# Designing a Binder for a Charged, Aromatic Surface on a RES Domain Protein

How does a small protein hold a surface that mixes positive and negative charges, aromatic rings and exposed backbone? Greasy side chains need nonpolar partners, while each charge needs an opposite charge or a hydrogen bond. This is the problem posed by our target, a RES domain-containing protein from Bacteroidota.

Both the structures and the binding verdicts below are computed; nothing was measured.

Target sequence: MTGYRICNSNYEDDISGYGAKRYGGRWNSPGLPMLYLGQHVSLCALELLVHLRQNDKSTPFSLLYIHIPDKVPTLSLHVTKLKKNWDQDIAYCQYMGDEFIKEKNALLLQVPSVLVPEEFNFLLNPLHPDMKKVKIIKKTRFQFDKRLFSFS

Starting 90-residue binder, the first parent sequence: SSFREAALKILEKYLGGTISREILKKIVEEIVKEIEKKNRKLSDEELAEIFRKVLSNFLIKLFGVDYLDDSMYDLLDKIVDEMLEEARKQ

Predicted starting complex, target first:
């Protein structure tokens, strides 16, 4: 299967989860690595767009196509399995993701997107033995459509 | 406190064009709260850990995202370094 990531072109070769390890993410505490992918290119674009600063609009972005082998151990968290207001509780989400990383029972954790809860983000455990099977199979230049900024 | 005022100026410098001063004040107060919970003098690394955690968790929740992009991480590195310099003056 393919997961997607939009990143600054200077980091287009980096699938280590180092930034998320250093600062934490919604689903990982600082000190534990996590690679965040989107299920769809449009979801990745939305994730970036909501915090994109004006100076960042000219930044060269790359779209990464990331291959995940079809028969890897996979877990899924649907919104119906999460506590009420889970999207407001970072510590709850970090606990759930930290257990996924530490247990190493699965390579892939599918989690609801906060921005589009009907869709998933794909979380990869960089510490899982099967992480070596994950490959960037394609890179393309990504640029936001100018009309997203012209109608303000 | 002198650190509060300096931290707010640092946040305004880097994030003031995107995030309101009222929200930046809330970030500063959460940082100070976490420092005061330790109830002892903290090393540079311990302070940096507090700064990184509070900044990241606050922005992730504010924007409704799972993670921040690399340019934001680079920006946060600058904020953390400047906050450490101000904390050393205290």
């Amino acid at each position: 299967m393919t997961g997607y990531r939009i990143c600054n072109s200077n980091y287009e070769d980096d699938i280590s989860g180092y930034g998320a390890k250093r600062y934490g993410g919604r689903w990982n505490s600082p000190g534990l690595p996590m690679l965040y992918l989107g299920q769809h290119v449009s979801l990745c674009a939305l994730e970036l767009l909501v915090h994109l600063r004006q100076n960042d609009k000219s930044t060269p972005f790359s779209l990464l196509y990331i291959h995940i082998p079809d028969k890897v151990p996979t877990l899924s968290l649907h919104v119906t399995k999460l506590k009420k207001n889970w999207d407001q509780d970072i510590a709850y989400c970090q606990y759930m993701g930290d257990e996924f990383i530490k247990e190493k029972n699965a390579l892939l954790l599918q989690v609801p997107s906060v921005l589009v809860p009907e869709e998933f983000n794909f979380l990869l455990n960089p510490l899982h033995p099967d992480m070596k099977k994950v490959k960037i199979i394609k890179k393309t230049r990504f640029q936001f459509d100018k009309r997203l900024f012209s109608f303000s | 406190s002198s650190f509060r005022e300096a931290a707010l100026k640092i946040l305004e410098k880097y994030l003031g064009g995107t995030i309101s001063r009222e929200i930046l004040k809330k970030i500063v107060e959460e940082i100070v709260k976490e420092i005061e919970k330790k109830n002892r003098k903290l090393s540079d690394e311990e302070l940096a850990e507090i700064f990184r955690k509070v900044l990241s968790n606050f922005l992730i929740k504010l924007f409704g995202v799972d993670y921040l992009d690399d340019s934001m991480y680079d920006l946060l590195d600058k904020i953390v370094d400047e906050m450490l310099e101000e904390a050393r003056k205290q």

The starting binder uses two helices and the loop between them. In that loop, binder Asp66 forms a salt bridge with target Arg26. On the last helix, binder Asp77 does the same with target Arg22. Each candidate below is compared with the current parent sequence, which changes only when a candidate is predicted to do better.

## 1. V65K/Y67K

What if two loop residues, Val65 and Tyr67, both become lysine?

Result: predicted binding is sharply reduced, so the parent sequence stays. Val65 rested against target Glu47, and Tyr67 against target Tyr36 and Glu47. Lys65 gains hydrogen bonds to His51 and the backbone of Glu47, but Lys67 loses Glu47 and sits near target Arg5. That like-charge approach may contribute to the loss, though the pair cannot be separated.

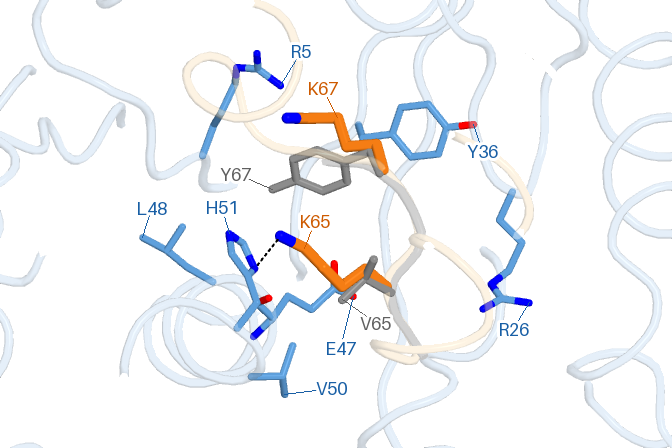
V65K/Y67K near target Arg5, Tyr36, Glu47 and His51, with the old side chains gray, the new ones orange and the target blue. Dashes in these pictures mark polar contacts in a single prediction; the text counts only contacts that most of the models share.

## 2. T18S/R52Q

Does it matter if Thr18, in a loop, becomes serine and Arg52, on the third helix, becomes glutamine?

Result: predicted binding is essentially unchanged, and the parent sequence is kept. Thr18 made only marginal contact with target Arg53, and Ser18 makes none that lasts. Arg52 lay against target Tyr23, and Gln52 still does. That preserved contact probably helps explain the level result.

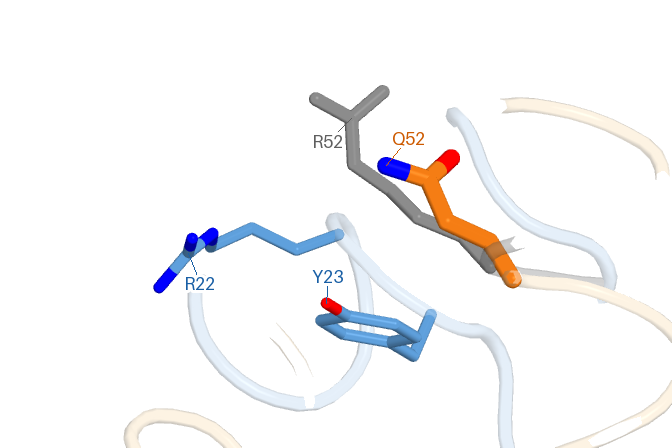
R52Q beside target Arg22 and Tyr23.

## 3. Y67R/L68Q

Can the neighboring loop residues Tyr67 and Leu68 become arginine and glutamine?

Result: the candidate scores far below the parent sequence, which remains in place. Arg67 keeps contact with target Tyr36 but loses Glu47 and comes close to Arg5, another positive charge. Gln68 has only a slight hold on His51, where Leu68 had packed. Repulsion at Arg5 is a plausible factor, but the two substitutions arrived together.

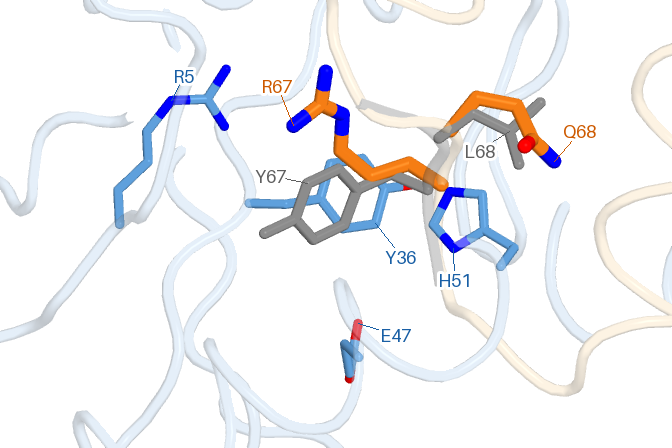
Y67R/L68Q near target Arg5, Tyr36, Glu47 and His51.

## 4. Y14K/V65A

What follows from putting lysine at Tyr14, on the first helix, and trimming Val65 to alanine?

Result: predicted affinity holds steady, with no reason to replace the parent sequence. Tyr14 had little contact with target Arg53, and Lys14 has no steady contact. Ala65 loses the packing against target Glu47 but keeps its backbone hydrogen bond to Arg26. A small nonpolar side chain seems tolerable at 65.

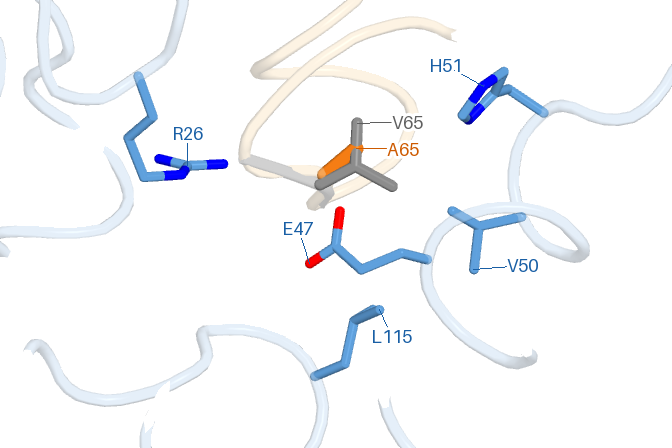
V65A near target Arg26, Glu47, Val50, His51 and Leu115.

## 5. V65I/S71N

What if Val65 is instead enlarged to isoleucine, while Ser71, on the last helix, becomes asparagine?

Result: this candidate is expected to be a stronger binder, and it becomes the new parent sequence. Ile65 keeps the backbone bond to target Arg26 and touches both Glu47 and His51. Ser71 had slight contact with target Asp56; Asn71 packs there and hydrogen-bonds to Asn8 and Thr59. Extra nonpolar area at 65 and a longer polar group at 71 could each help, but the shares are unknown.

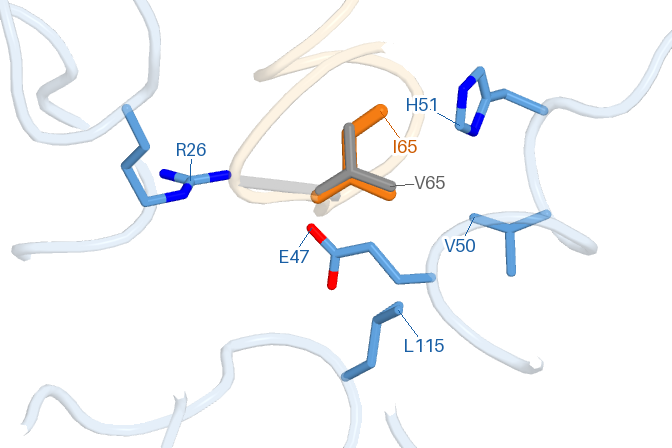
V65I near target Arg26, Glu47, Val50, His51 and Leu115.

## 6. F63V/I65T

Can Phe63, at the end of the third helix, shrink to valine while Ile65 becomes threonine?

Result: computed binding drops steeply, so the parent sequence is retained. Val63 still reaches target Val50 and His51. Thr65 gains a hydrogen bond to Glu47 but gives up Ile65's packing on Glu47 and His51. Less nonpolar surface across the two positions is a likely contributor.

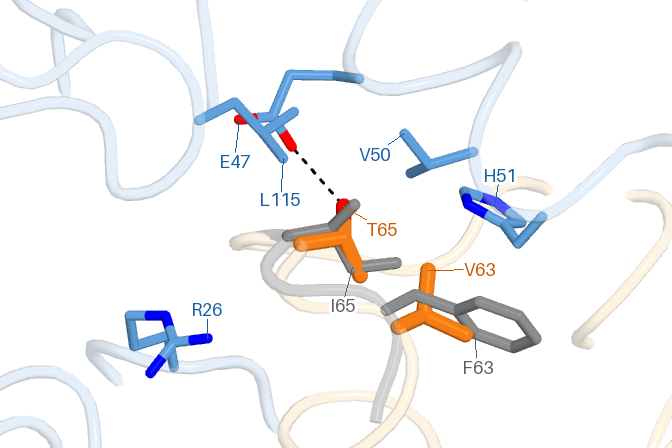
F63V/I65T near target Arg26, Glu47, Val50, His51 and Leu115.

## 7. R52W/D69Q

How does the design respond to tryptophan at Arg52 and glutamine at Asp69, in the loop?

Result: it is expected to be a weaker binder, and the parent sequence carries on. Trp52 still lies against target Tyr23. Gln69 loses its side-chain hydrogen bond to His51 but gains one to the backbone of Ile6. Nearby, binder Ser56 loses its contacts with Tyr23 and the backbone of Gly24. These mixed changes do not reveal which substitution is responsible.

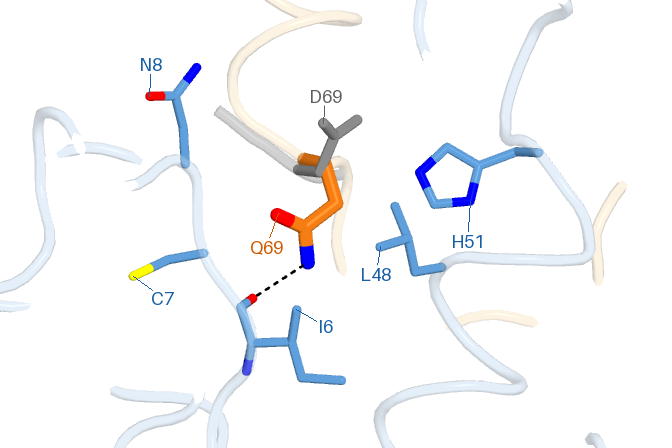
D69Q near target Ile6, Cys7, Asn8, Leu48 and His51.

## 8. G64P/L68D

Would proline at Gly64 and aspartate at Leu68, both in the loop, suit the site?

Result: predicted affinity decreases greatly, leaving the parent sequence in place. Asp68 does form a salt bridge with target Arg5, and Pro64 touches Ile90. Yet binder Asn57 loses its contacts with Ile90 and Gln94, and Ser56 loses its bond to the Gly24 backbone. The new charge pairing evidently does not compensate, though the contacts do not show why the loss is so large.

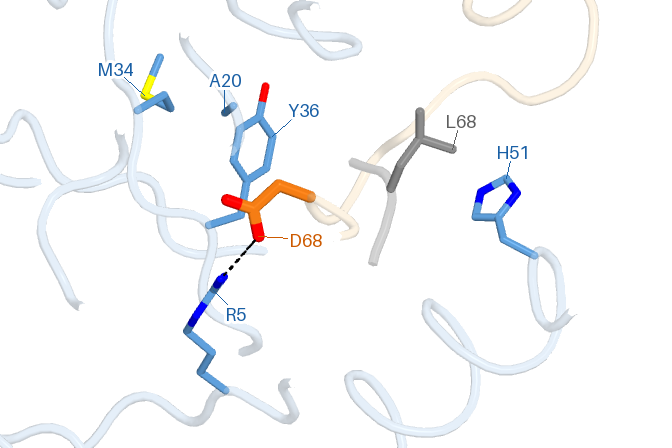
L68D near target Arg5, Ala20, Met34, Tyr36 and His51.

## 9. S56Y/G64Y

Is there room for tyrosine at both Ser56, on the third helix, and Gly64?

Result: the candidate lands far below the parent sequence in predicted binding and is not carried forward. Tyr56 gains contacts along target Gly24, Gly25 and Arg26, and Tyr64 reaches Asp87 and Val114. Meanwhile, binder Ile60 loses its backbone bond to Arg26, and Asn57 its packing on Ile90. The likely problem is size: two bulky rings replace two very small residues.

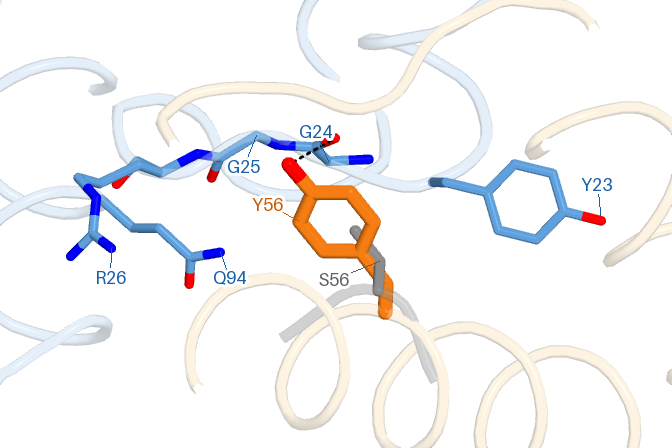
S56Y near target Tyr23, Gly24, Gly25, Arg26 and Gln94.

## 10. G64S/L68R

What if Gly64 takes the smaller step to serine, with arginine at Leu68?

Result: a much weaker binder is predicted, and the parent sequence survives. Ser64 keeps the same slight contacts as glycine. Arg68 only skims target Arg5, Gly24, Gly25 and Arg26, while binder Asn57 again loses Ile90 and Gln94. Placing a positive charge near two target arginines may be unfavorable, but the substitutions were not tested apart.

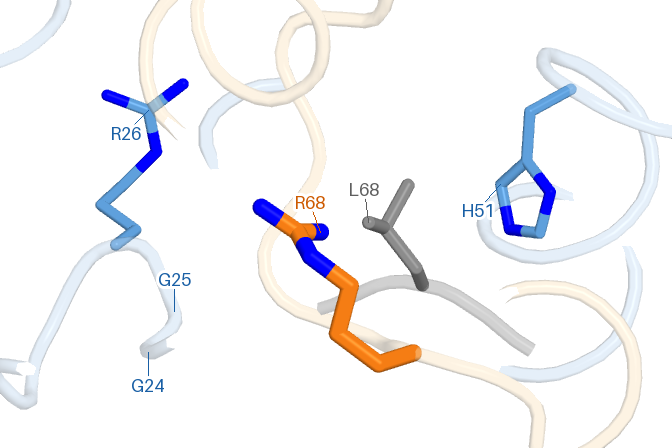
L68R near target Gly24, Gly25, Arg26 and His51.

## 11. R52H/L75P

Can Arg52 become histidine while Leu75, on the last helix, becomes proline?

Result: predicted binding is reduced, and the parent sequence is unchanged. His52 still meets target Tyr23, and Pro75 still meets Arg53. The losses lie elsewhere: binder Ser56 and Lys61 drop hydrogen bonds to the backbones of Gly24 and Gln88. Proline often disturbs helices, which might matter here, but the direct contacts do not explain the result.

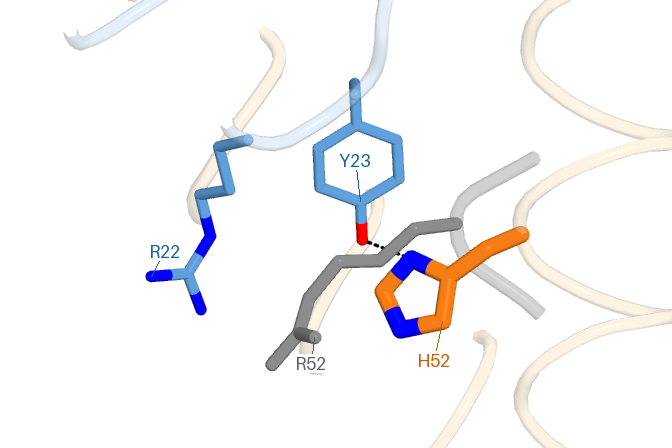
R52H near target Arg22 and Tyr23.

## 12. K61Q/D69S

What happens when two charges go, with Lys61 on the third helix becoming glutamine and Asp69 becoming serine?

Result: computed binding goes up, and this candidate becomes the parent sequence. Gln61 still packs against target Gln88 and Ile90, and its side chain now bonds to the backbone of Asp87 instead of Gln88. Ser69 keeps the backbone hydrogen bond to His51 but loses the side-chain one. It seems that neither position needs its charge, though credit cannot be divided.

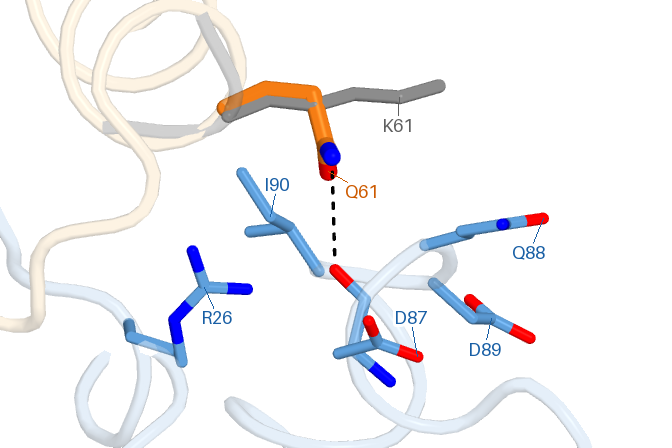
K61Q near target Arg26, Asp87, Gln88, Asp89 and Ile90.

## 13. I65K/D66V

Can the loop accept lysine at Ile65 and valine at Asp66?

Result: predicted binding falls dramatically, so the parent sequence stands. Asp66 had a salt bridge with target Arg26 and hydrogen bonds to Trp27 and Asn121. Val66 loses all of these, keeping only the backbone pairing with Arg26 and some packing. Lys65 gains bonds to the backbones of Glu47 and Val50. The missing negative charge beside Arg26 is a likely cause, without excluding Lys65.

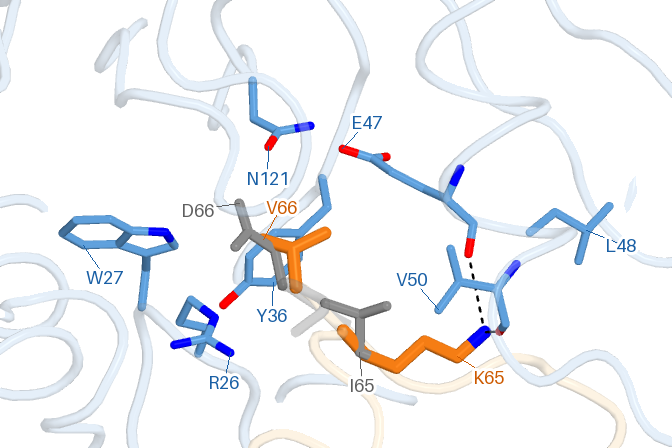
I65K/D66V near target Arg26, Trp27, Tyr36, Glu47 and Asn121.

## 14. Q61A/Y73I

Are the polar groups of Gln61 and Tyr73, on the last helix, needed if alanine and isoleucine replace them?

Result: the prediction is about level, and the parent sequence is kept. Ala61 loses the bond to the target's Asp87 backbone and nearly all its packing. Ile73 still rests on Gly19 and Tyr23 but loses a bond to the Ala20 backbone. These polar contacts may count for little, or two opposing effects may cancel.

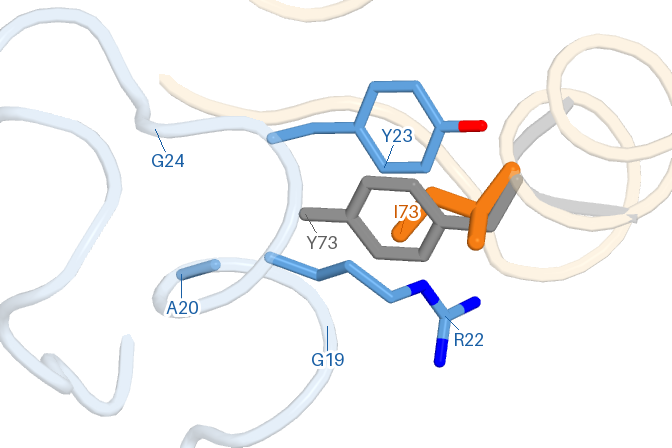
Y73I near target Gly19, Ala20, Arg22, Tyr23 and Gly24.

## 15. T18D/I60W

Does aspartate at Thr18, plus tryptophan at Ile60 on the third helix, improve the fit?

Result: the candidate is predicted to bind far more weakly, and the parent sequence remains. Asp18 now packs against target Arg53. Trp60 spreads over Tyr23, Gly24, Gly25 and Ile90 and keeps its backbone bond to Arg26. But binder Ser56 loses the Gly24 backbone, Asn57 loses Gln94, and Lys53 loses Pro30. Tryptophan may simply be too large here.

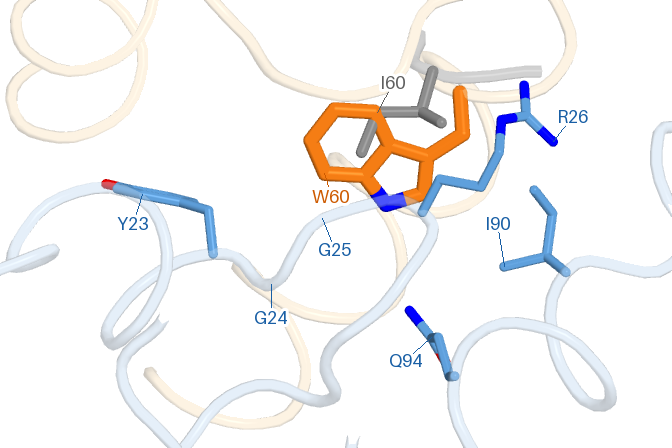
I60W near target Tyr23, Gly24, Gly25, Arg26, Ile90 and Gln94.

## The best design

The overall best is the K61Q/D69S candidate, which also carries V65I/S71N. It is predicted to bind better than the starting design.

Final binder sequence: SSFREAALKILEKYLGGTISREILKKIVEEIVKEIEKKNRKLSDEELAEIFRKVLSNFLIQLFGIDYLSDNMYDLLDKIVDEMLEEARKQ

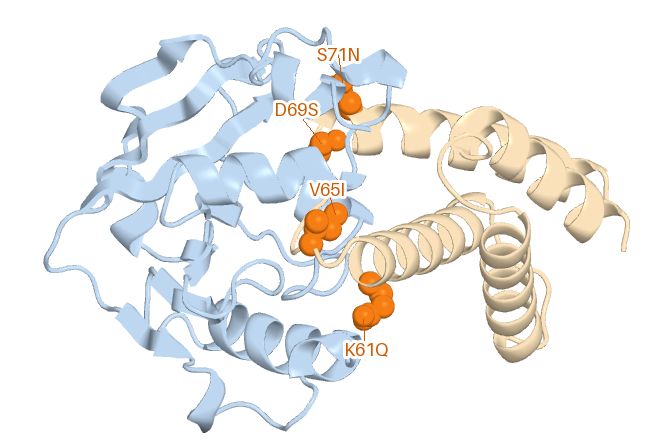
The whole final complex, with the target pale blue, the binder pale orange and the side chains that differ from the start shown as orange spheres.

## What this target wants from a binder

The predictions favor a loop, binder residues 64 to 69, that combines nonpolar contact with one well-placed negative charge. At 65, they favor a nonpolar side chain: isoleucine is in the best design and alanine was tolerated, while lysine and threonine appeared only in candidates that fell sharply. Aspartate at 66 suits target Arg26, and its one replacement came with a large loss. Tyrosine is the safer choice at 67, since lysine and arginine both came near target Arg5 in poor candidates. Keeping Gly64 and Leu68 is also favored, although every change there was paired with another.

On the third helix, the predictions favor small Ser56, medium-sized Ile60 and aromatic Phe63; the bulkier residues tried at 56 and 60, and the smaller one at 63, all came with large losses. Position 61 is more forgiving, and position 52 accepted glutamine, while tryptophan and histidine there came in weaker candidates. On the last helix, Asn71 belongs to an improved pair and reaches several polar target groups, and position 73 tolerated isoleucine. Asp77, facing target Arg22, was never varied, so its importance is only inferred from its contacts.

What to avoid, on these predictions, is added positive charge near target Arg5 and Arg26, and bulk where the helix sits close to the target. A new contact is no guarantee either: several candidates gained hydrogen bonds or a salt bridge and were still predicted to bind much more weakly. Because the substitutions came in pairs, these are preferences to test one at a time, not settled rules.